Refining a nanobody against a bacterial ABC transporter protein

The target is the ATP-binding protein of an ABC transporter from Bacillaceae.

Target sequence: MITLKNISKVYKTKSTQFEAVQPTSITIQQGEIFGIIGFSGAGKSTLLRMINLIEPPTSGEVWFDGVELTDLKLKQLQQKRHEIGMIFQHFNLLLNKTVYGNIEFALKAAGVPKSERAERIHHILKVVELSDKVHHYPAQLSGGQKQRVAIARALVLNPKVLLCDEPTSALDPQTTENILEFLKSINEKLGVTLVIVTHEMEVVNTLCHRVAVMEKGAIQEELTLAQSPTATTSIGKLLIEHREKENRHKQYDIRLGGVIHV

Starting nanobody, numbered sequentially along the chain: QVQLVESGGGLVQPGGSLRLSCAASGSISDILLMGWYRQAPGEQRESVASMDFDGDEEYADSVKGRFTISRDNAKNTVALQMNSLKPEDTAVYYCHAASLVFSGPFDYWGQGTQVTVSS

Predicted structure:
Amino acid sequence: MITLKNISKVYKTKSTQFEAVQPTSITIQQGEIFGIIGFSGAGKSTLLRMINLIEPPTSGEVWFDGVELTDLKLKQLQQKRHEIGMIFQHFNLLLNKTVYGNIEFALKAAGVPKSERAERIHHILKVVELSDKVHHYPAQLSGGQKQRVAIARALVLNPKVLLCDEPTSALDPQTTENILEFLKSINEKLGVTLVIVTHEMEVVNTLCHRVAVMEKGAIQEELTLAQSPTATTSIGKLLIEHREKENRHKQYDIRLGGVIHV
Amino acid sequence: QVQLVESGGGLVQPGGSLRLSCAASGSISDILLMGWYRQAPGEQRESVASMDFDGDEEYADSVKGRFTISRDNAKNTVALQMNSLKPEDTAVYYCHAASLVFSGPFDYWGQGTQVTVSS
Repeated sequence: MITLKNISKVYKTKSTQFEAVQPTSITIQQGEIFGIIGFSGAGKSTLLRMINLIEPPTSGEVWFDGVELTDLKLKQLQQKRHEIGMIFQHFNLLLNKTVYGNIEFALKAAGVPKSERAERIHHILKVVELSDKVHHYPAQLSGGQKQRVAIARALVLNPKVLLCDEPTSALDPQTTENILEFLKSINEKLGVTLVIVTHEMEVVNTLCHRVAVMEKGAIQEELTLAQSPTATTSIGKLLIEHREKENRHKQYDIRLGGVIHV
Repeated sequence: QVQLVESGGGLVQPGGSLRLSCAASGSISDILLMGWYRQAPGEQRESVASMDFDGDEEYADSVKGRFTISRDNAKNTVALQMNSLKPEDTAVYYCHAASLVFSGPFDYWGQGTQVTVSS
């Protein structure tokens, strides 16, 4: 689905260069939930944004669905970008447009005829459970509701991939749990490939099939969580410890006939 | 990156006219919406007018019939013709551009230009 071949990103200032992402190669499978985890400044968001070319790589290649995006002319790239949705930590909603208007903007940019927009918008608002907010502005919404609007806007074009840049970091714990369950449902029911940047262990353990641990612009290890891997990084070890704690609670509940749930 | 350069602000008497202009430069291929916001002292920034790539125009109710937005897509410029100006139109006016990057807008803002309407 997604293949990164020796992609890198170097930022230059007047006096220095900063290699935000060292040459990196990864493959993300169709229908997979792939996580990228690491400390602040590790290069996670830069790597994610190179997948959709919002941050053009300094070198290397980005391949999507057998097509090299880094070799496309602008018009062809814009057409391919409709197949790749993205959501952000701080939502990036148009403040002067309603919920309807924010979602309609995506359909309009994709060339969807005006006669088809209302039905698609009302359908996706039903999916994200915001039908009663259709005429509201972002200032009238909770953080969780804002993120559901952003997800609806990303999904309304039926993308193959959803890129998630810290999708829950601005949300309280209960709202976080609700958004994570919704993202999992989208992957399971629609087969959408998810690529998620996060620093939160719960996000990875709840959603991700595979995770890359990133430090100082480089991927240090990749873990396939179903295989009970042994981690080598401090973050990877914390992730595996968190996962083992959850499994221990699950086994404990089974032995007690499901009396305790956490 | 997209950079926005504004011009045309100034002092004008009530009933007068001004024309604001804004040019976008840089990585501008994905700009789908251009327009104008304004902010008076102590107030929140509000949308004034916008135009998308198809020529669809939107105006705040307070400026309809007095302000006209125009856009030159080949030059990536937007202009705001402001007629019949009122003291209430006094504000800093900001050029705004939005690109749609993978179903999320990426907003760009100018530095602003002062418009003052007083006798």

All structures and binding outcomes here are computed predictions, and none has been measured in an experiment.

The first variant makes the swap P105→V in the nanobody's CDR3, and it is predicted to improve binding. The proline rests against the target's N92, L94 and R153. Valine gives up R153 but stays against N92 and L94, and its backbone forms a hydrogen bond to N92. Proline has no backbone NH to donate, so freeing that group while keeping a compact hydrophobic side chain may explain the gain. The nanobody's framework residue Y37 stops packing against the target's N96, evidently an affordable loss. This variant becomes the parent, the best design so far and the basis for further swaps.

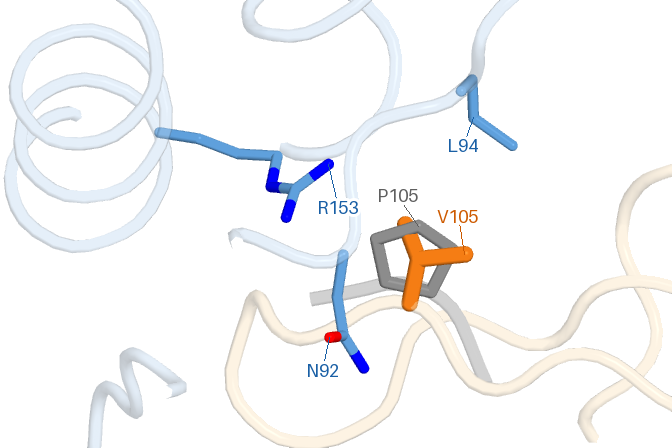
P105→V beside the target's N92, L94 and R153, with the old side chain in gray, the new one in orange and target residues in blue. Dashes in these pictures mark polar contacts in a single prediction; the text counts only contacts that most of the models share.

Swapping S29→V in CDR1 leaves predicted binding about the same. The serine only grazes the target's L74, and valine finds no lasting contact at all. A greasier side chain presumably has little to offer when there is nothing to bury it against. The parent keeps its serine.

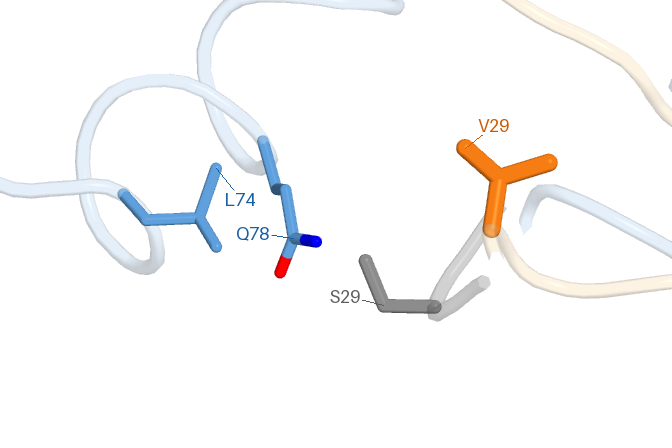
S29→V, shown with the target's L74 and Q78.

F53→D in CDR2 is disfavored by the calculation. The phenylalanine lies against the target's K108, whereas aspartate makes no stable contact, and new packing between the nanobody's S47 and the target's N96 does not compensate. An acid beside a lysine sounds attractive, but lysine also has a long hydrocarbon stem, and covering that stem seems to be this position's job. F53 stays.

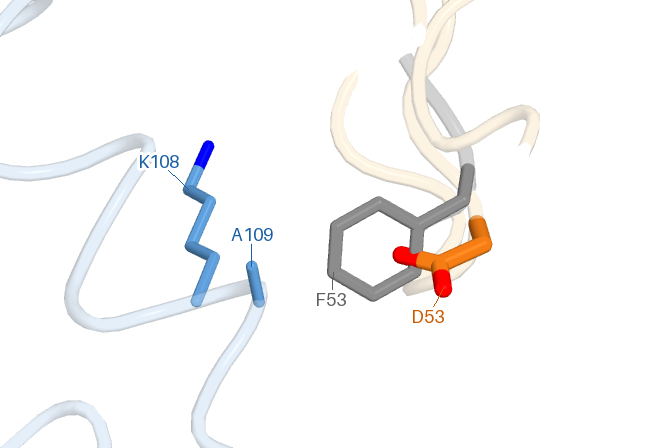
F53→D, shown with the target's K108 and A109.

The next variant combines S50→E and F53→Y in CDR2 with F102→Y in CDR3, and the set is predicted to impair binding. Position 50 trades a hydrogen bond to the target's N96 for a salt bridge with K97. Tyrosine at 53 only brushes K108, where phenylalanine packed against it. Tyrosine at 102 keeps the old contacts and adds a hydrogen bond to the backbone of the target's N52. The new polar contacts do not add up to a gain, but this variant alone cannot say which swap is responsible. None is carried forward.

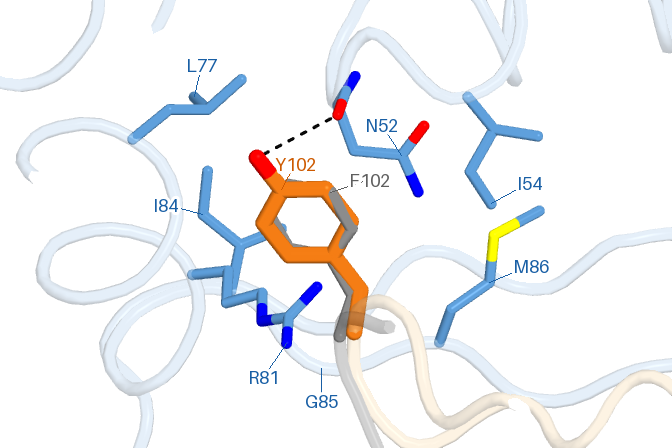
F102→Y, one of the combined swaps, among the target's N52, I54, R81, I84 and M86.

On its own, F102→Y makes little difference to predicted binding. Either ring sits among the target's N52, I54, R81 and I84, with a backbone-to-backbone hydrogen bond to M86. The added hydroxyl hydrogen-bonds to the backbone of N52 and, this time, to R81, which may only repay the cost of taking it out of water. The result suggests that the previous setback came from the CDR2 swaps, singly or together. The parent retains F102.

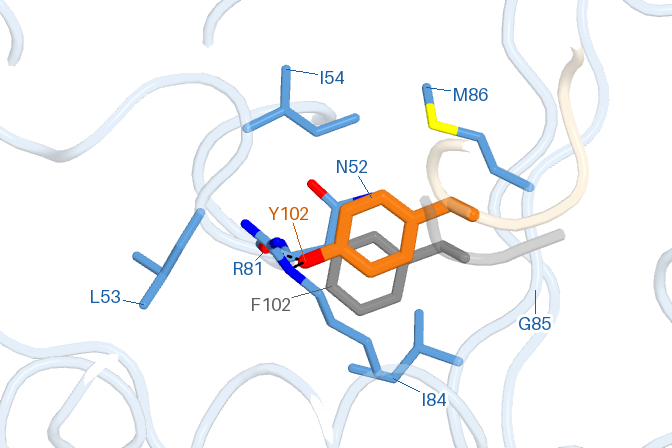
F102→Y alone, with the target's N52, I54, R81, I84 and M86.

The calculation favors G104→I in CDR3. Glycine has no side chain and makes only glancing contact with the target's M86, F88 and R153. Isoleucine packs against I54, M86 and F88, so it probably fills a hydrophobic space that was left open. Its neighbors adjust, with the nanobody's V101 leaving the target's I54 and its F106 leaving F88. Farther away, the nanobody's D54 gains a salt bridge with the target's R117, which may also contribute. This is the new parent.

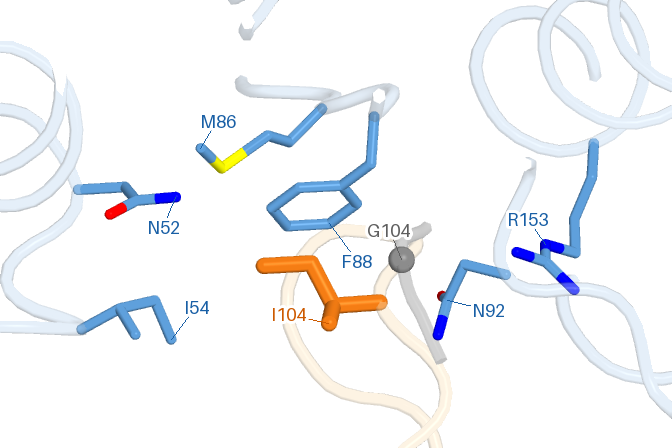
G104→I, shown with the target's I54, M86, F88 and R153.

Making F53→I in CDR2 together with L100→F and V101→I in CDR3 is predicted to improve binding. Each new residue keeps its predecessor's partners on the target: I53 lies on K108, F100 on F105, A106, A109 and R153, and I101 on R81. Larger hydrophobic side chains at 100 and 101 may fill the same sites more snugly, but no swap can be credited individually.

The changes around them are mixed. The nanobody's S103 settles against the target's G85 and M86 while losing its backbone hydrogen bond to R153. The nanobody's D56 loses a salt bridge with K108, and its D54 comes close to the target's E104, which carries the same charge. All three swaps pass into the parent.

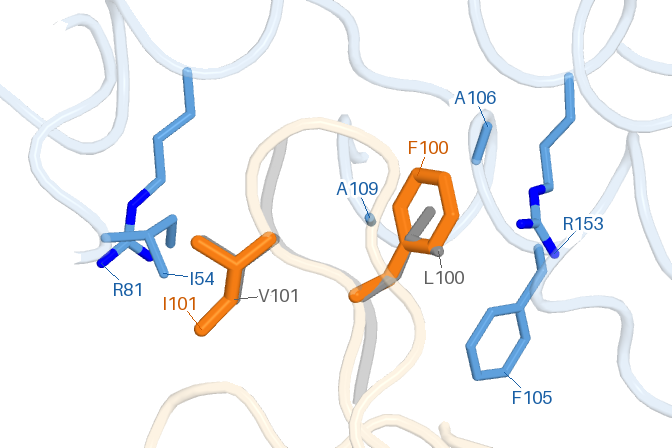
L100→F and V101→I, with the target's R81, F105, A106, A109 and R153.

With F106→W in CDR3, predicted binding is essentially unchanged. The phenylalanine leans on the target's I54, while tryptophan holds no consistent contact. Nearby, the nanobody's F102 loses its packing on I84 and its backbone bond to M86, and S103 leaves A154 but gains a hydrogen bond to the M86 backbone. The loop seems able to absorb this reshuffling, and the ring at 106 is probably peripheral. The swap is not kept.

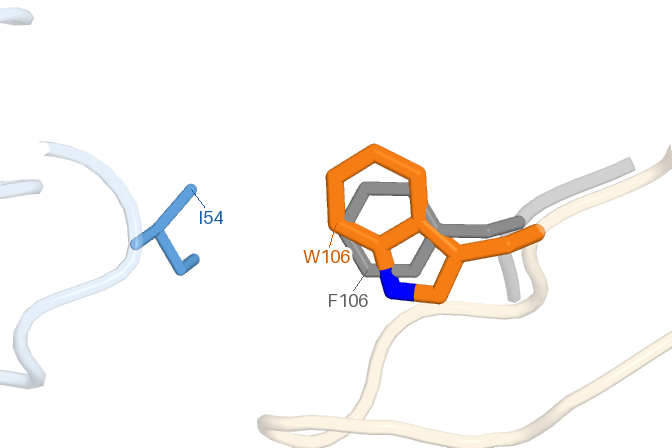
F106→W beside the target's I54.

L33→F in CDR1 is predicted to impair binding severely. Leucine packs against the target's K97 and F105, and phenylalanine keeps both and also reaches L94. Over in CDR3, the nanobody's F102 loses its backbone bond to M86, but the previous variant lost that too without harm, so the contacts do not account for so large a drop. One possibility is that the ring is too bulky and disturbs how the nanobody sits. Leucine remains in the parent.

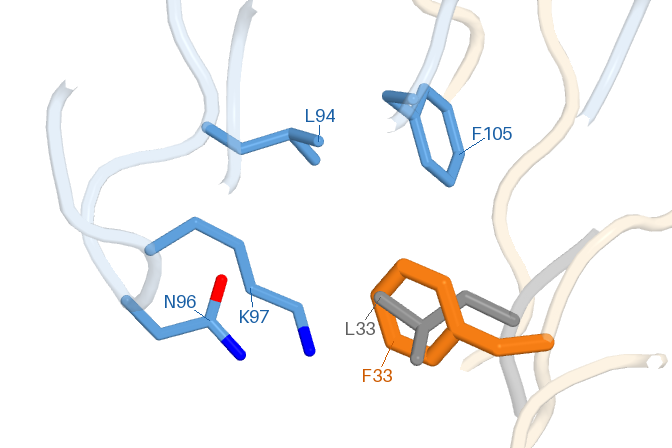
L33→F, shown with the target's L94, K97 and F105.

The calculation is indifferent to D56→E in CDR2. In the parent, the aspartate forms a salt bridge with the target's K114, and glutamate does the same. A flexible lysine can probably meet an acid of either length. D56 stays.

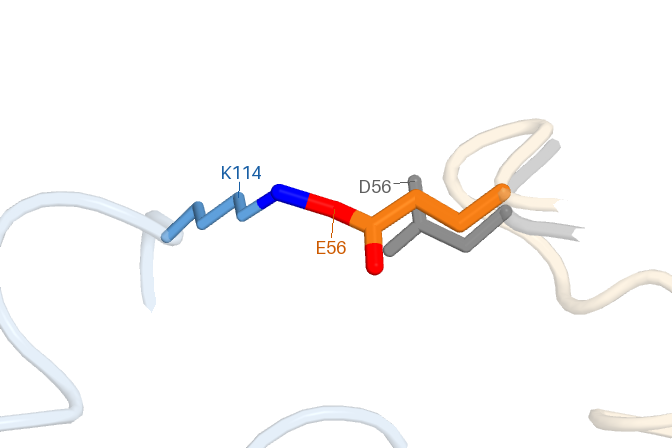
D56→E beside the target's K114.

S103→K in CDR3 is strongly disfavored by the calculation. The small serine nestles against the target's G85, M86 and A154. Lysine leaves that site and hydrogen-bonds to H82 instead. The disruption spreads: the nanobody's D30 loses its salt bridge with the target's R81, I101 comes off R81, and F102 comes off I84. A long, charged side chain probably cannot fit where serine does and pushes the loop out of place. The parent is unchanged.

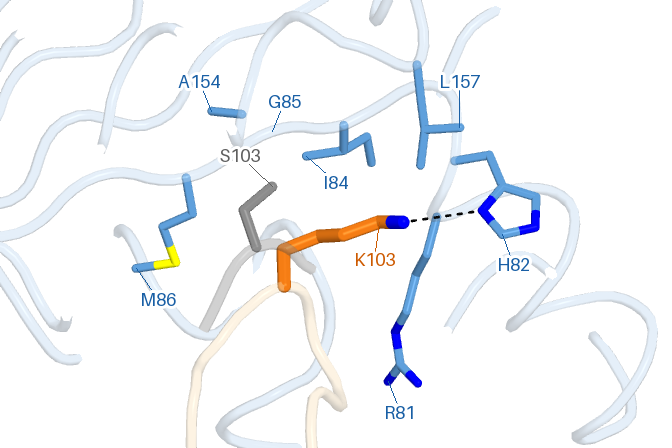
S103→K, shown with the target's R81, H82, G85, M86 and A154.

F102→W in CDR3 neither improves nor impairs predicted binding appreciably. Tryptophan keeps the target's N52, R81 and I84, reaches L77 and K80, and hydrogen-bonds to the backbone of N52. In exchange it gives up I54 and the backbone bond to M86, and the nanobody's S103 slips off M86. Gains and losses appear to cancel, and this site seems to accept aromatic rings of different sizes. Phenylalanine is retained.

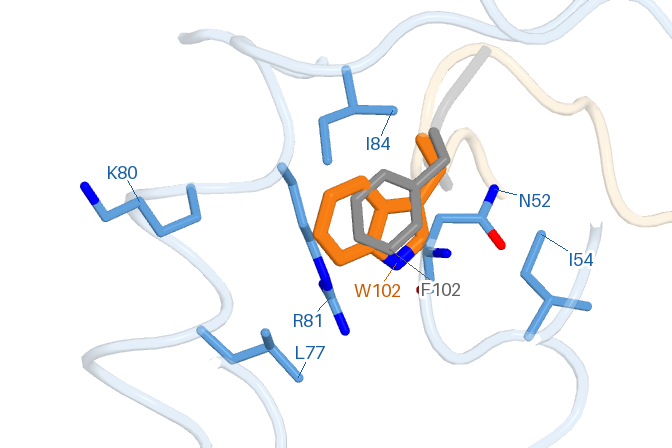
F102→W among the target's N52, I54, L77, K80, R81 and I84.

For L33→W in CDR1, the prediction is a large loss of binding. Tryptophan keeps leucine's contact with the target's F105 but not with K97. In CDR3, F102 again loses its backbone bond to M86, and S103 leaves the target's A154. With phenylalanine faring similarly, the likeliest reading is that position 33 has room for leucine but not for an aromatic ring. The swap is dropped.

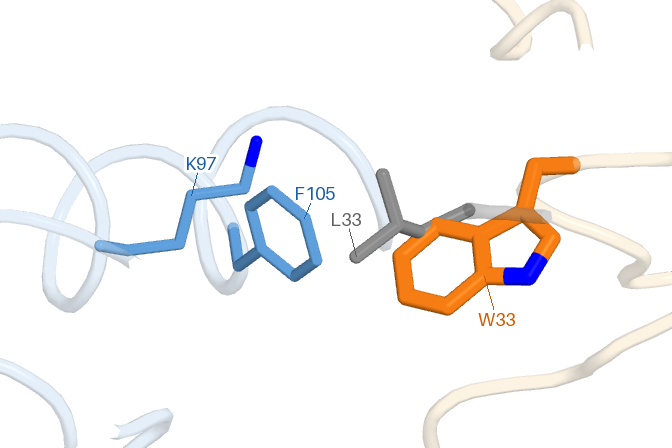
L33→W, shown with the target's K97 and F105.

S103→R in CDR3 is predicted to impair binding sharply. Arginine hydrogen-bonds to the backbone of the target's H82 and A154 and packs against L157 and P159, but it abandons serine's seat on G85 and M86. As with lysine, the nanobody's D30 loses its salt bridge with R81, and F102 loses I84. The new contacts apparently cannot make up for unsettling the loop, and the added positive charge near the target's R81 may be unwelcome too. S103 stays.

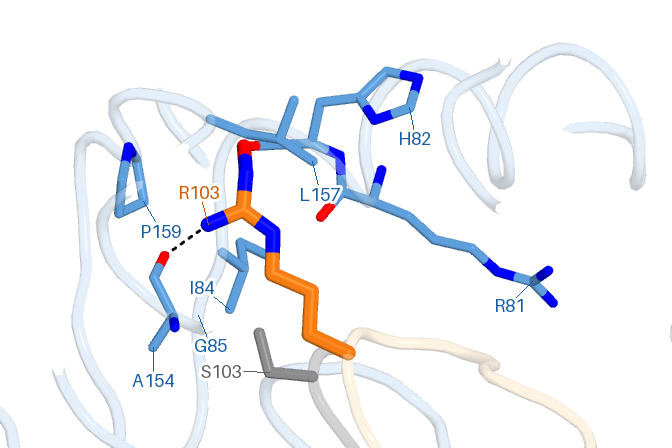
S103→R, shown with the target's R81, H82, G85, A154, L157 and P159.

The calculation disfavors F102→V in CDR3. Valine still touches the target's N52, I54 and R81, but loses I84 and the backbone bond to M86. The nanobody's S103 picks up a hydrogen bond to the M86 backbone, while D30 loses its salt bridge with R81. Since tyrosine and tryptophan are both tolerated here, valine is probably too small to fill the site. The parent keeps F102.

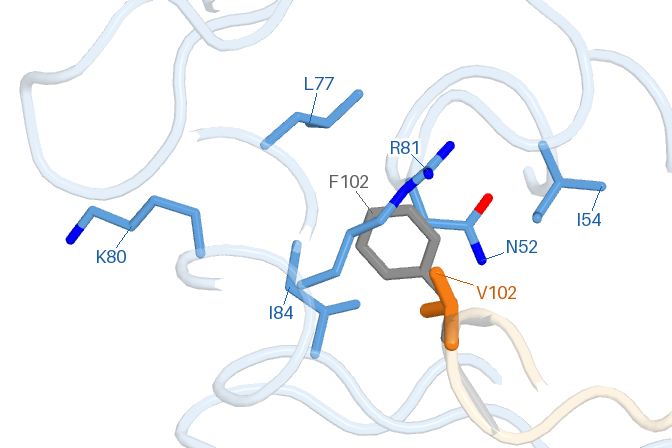
F102→V among the target's N52, I54, R81 and I84.

The best design overall carries F53→I, L100→F, V101→I, G104→I and P105→V. It is predicted to bind far better than the starting nanobody, and its interface is modelled with confidence.

Final sequence: QVQLVESGGGLVQPGGSLRLSCAASGSISDILLMGWYRQAPGEQRESVASMDIDGDEEYADSVKGRFTISRDNAKNTVALQMNSLKPEDTAVYYCHAASFIFSIVFDYWGQGTQVTVSS

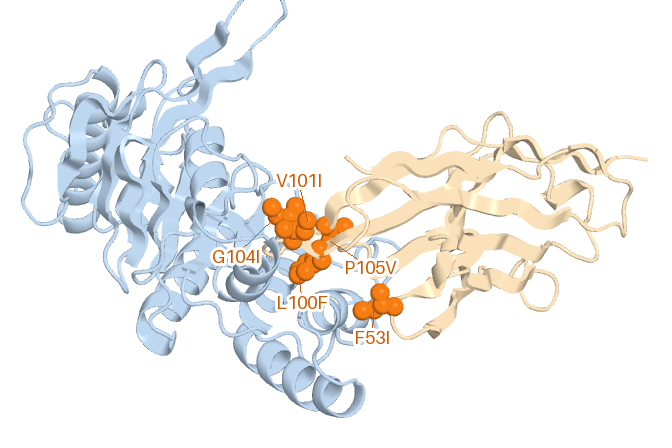
The final complex, with the target in pale blue, the nanobody in pale orange and the side chains that differ from the start as orange spheres.

Against this target, the predictions favor an interface carried by a well-fitted, largely hydrophobic CDR3. That means an aromatic ring at nanobody position 102, between the target's N52, R81 and I84, and a small residue at 103, against G85, M86 and A154. They favor isoleucine at 104 to cover the target's I54, M86 and F88, and valine at 105, whose backbone can bond to N92. The nanobody's F100 and L33 pack on the target's F105, while I101 and I53 lie against R81 and K108, though the swaps at 53, 100 and 101 are supported only as a group. Around this core, the nanobody's acidic D30, D52, D54, D56 and E58 pair with the target's R81, K108, R117, K114 and K97, respectively.

The predictions argue against aromatic rings at nanobody position 33, long basic side chains at 103, a small side chain at 102 and aspartate in place of the hydrophobic residue at 53. The swaps tried at 29, 56 and 106 change little. Throughout, a new hydrogen bond or salt bridge is no guarantee of a predicted gain, and side chains sized to the space available tend to fare best.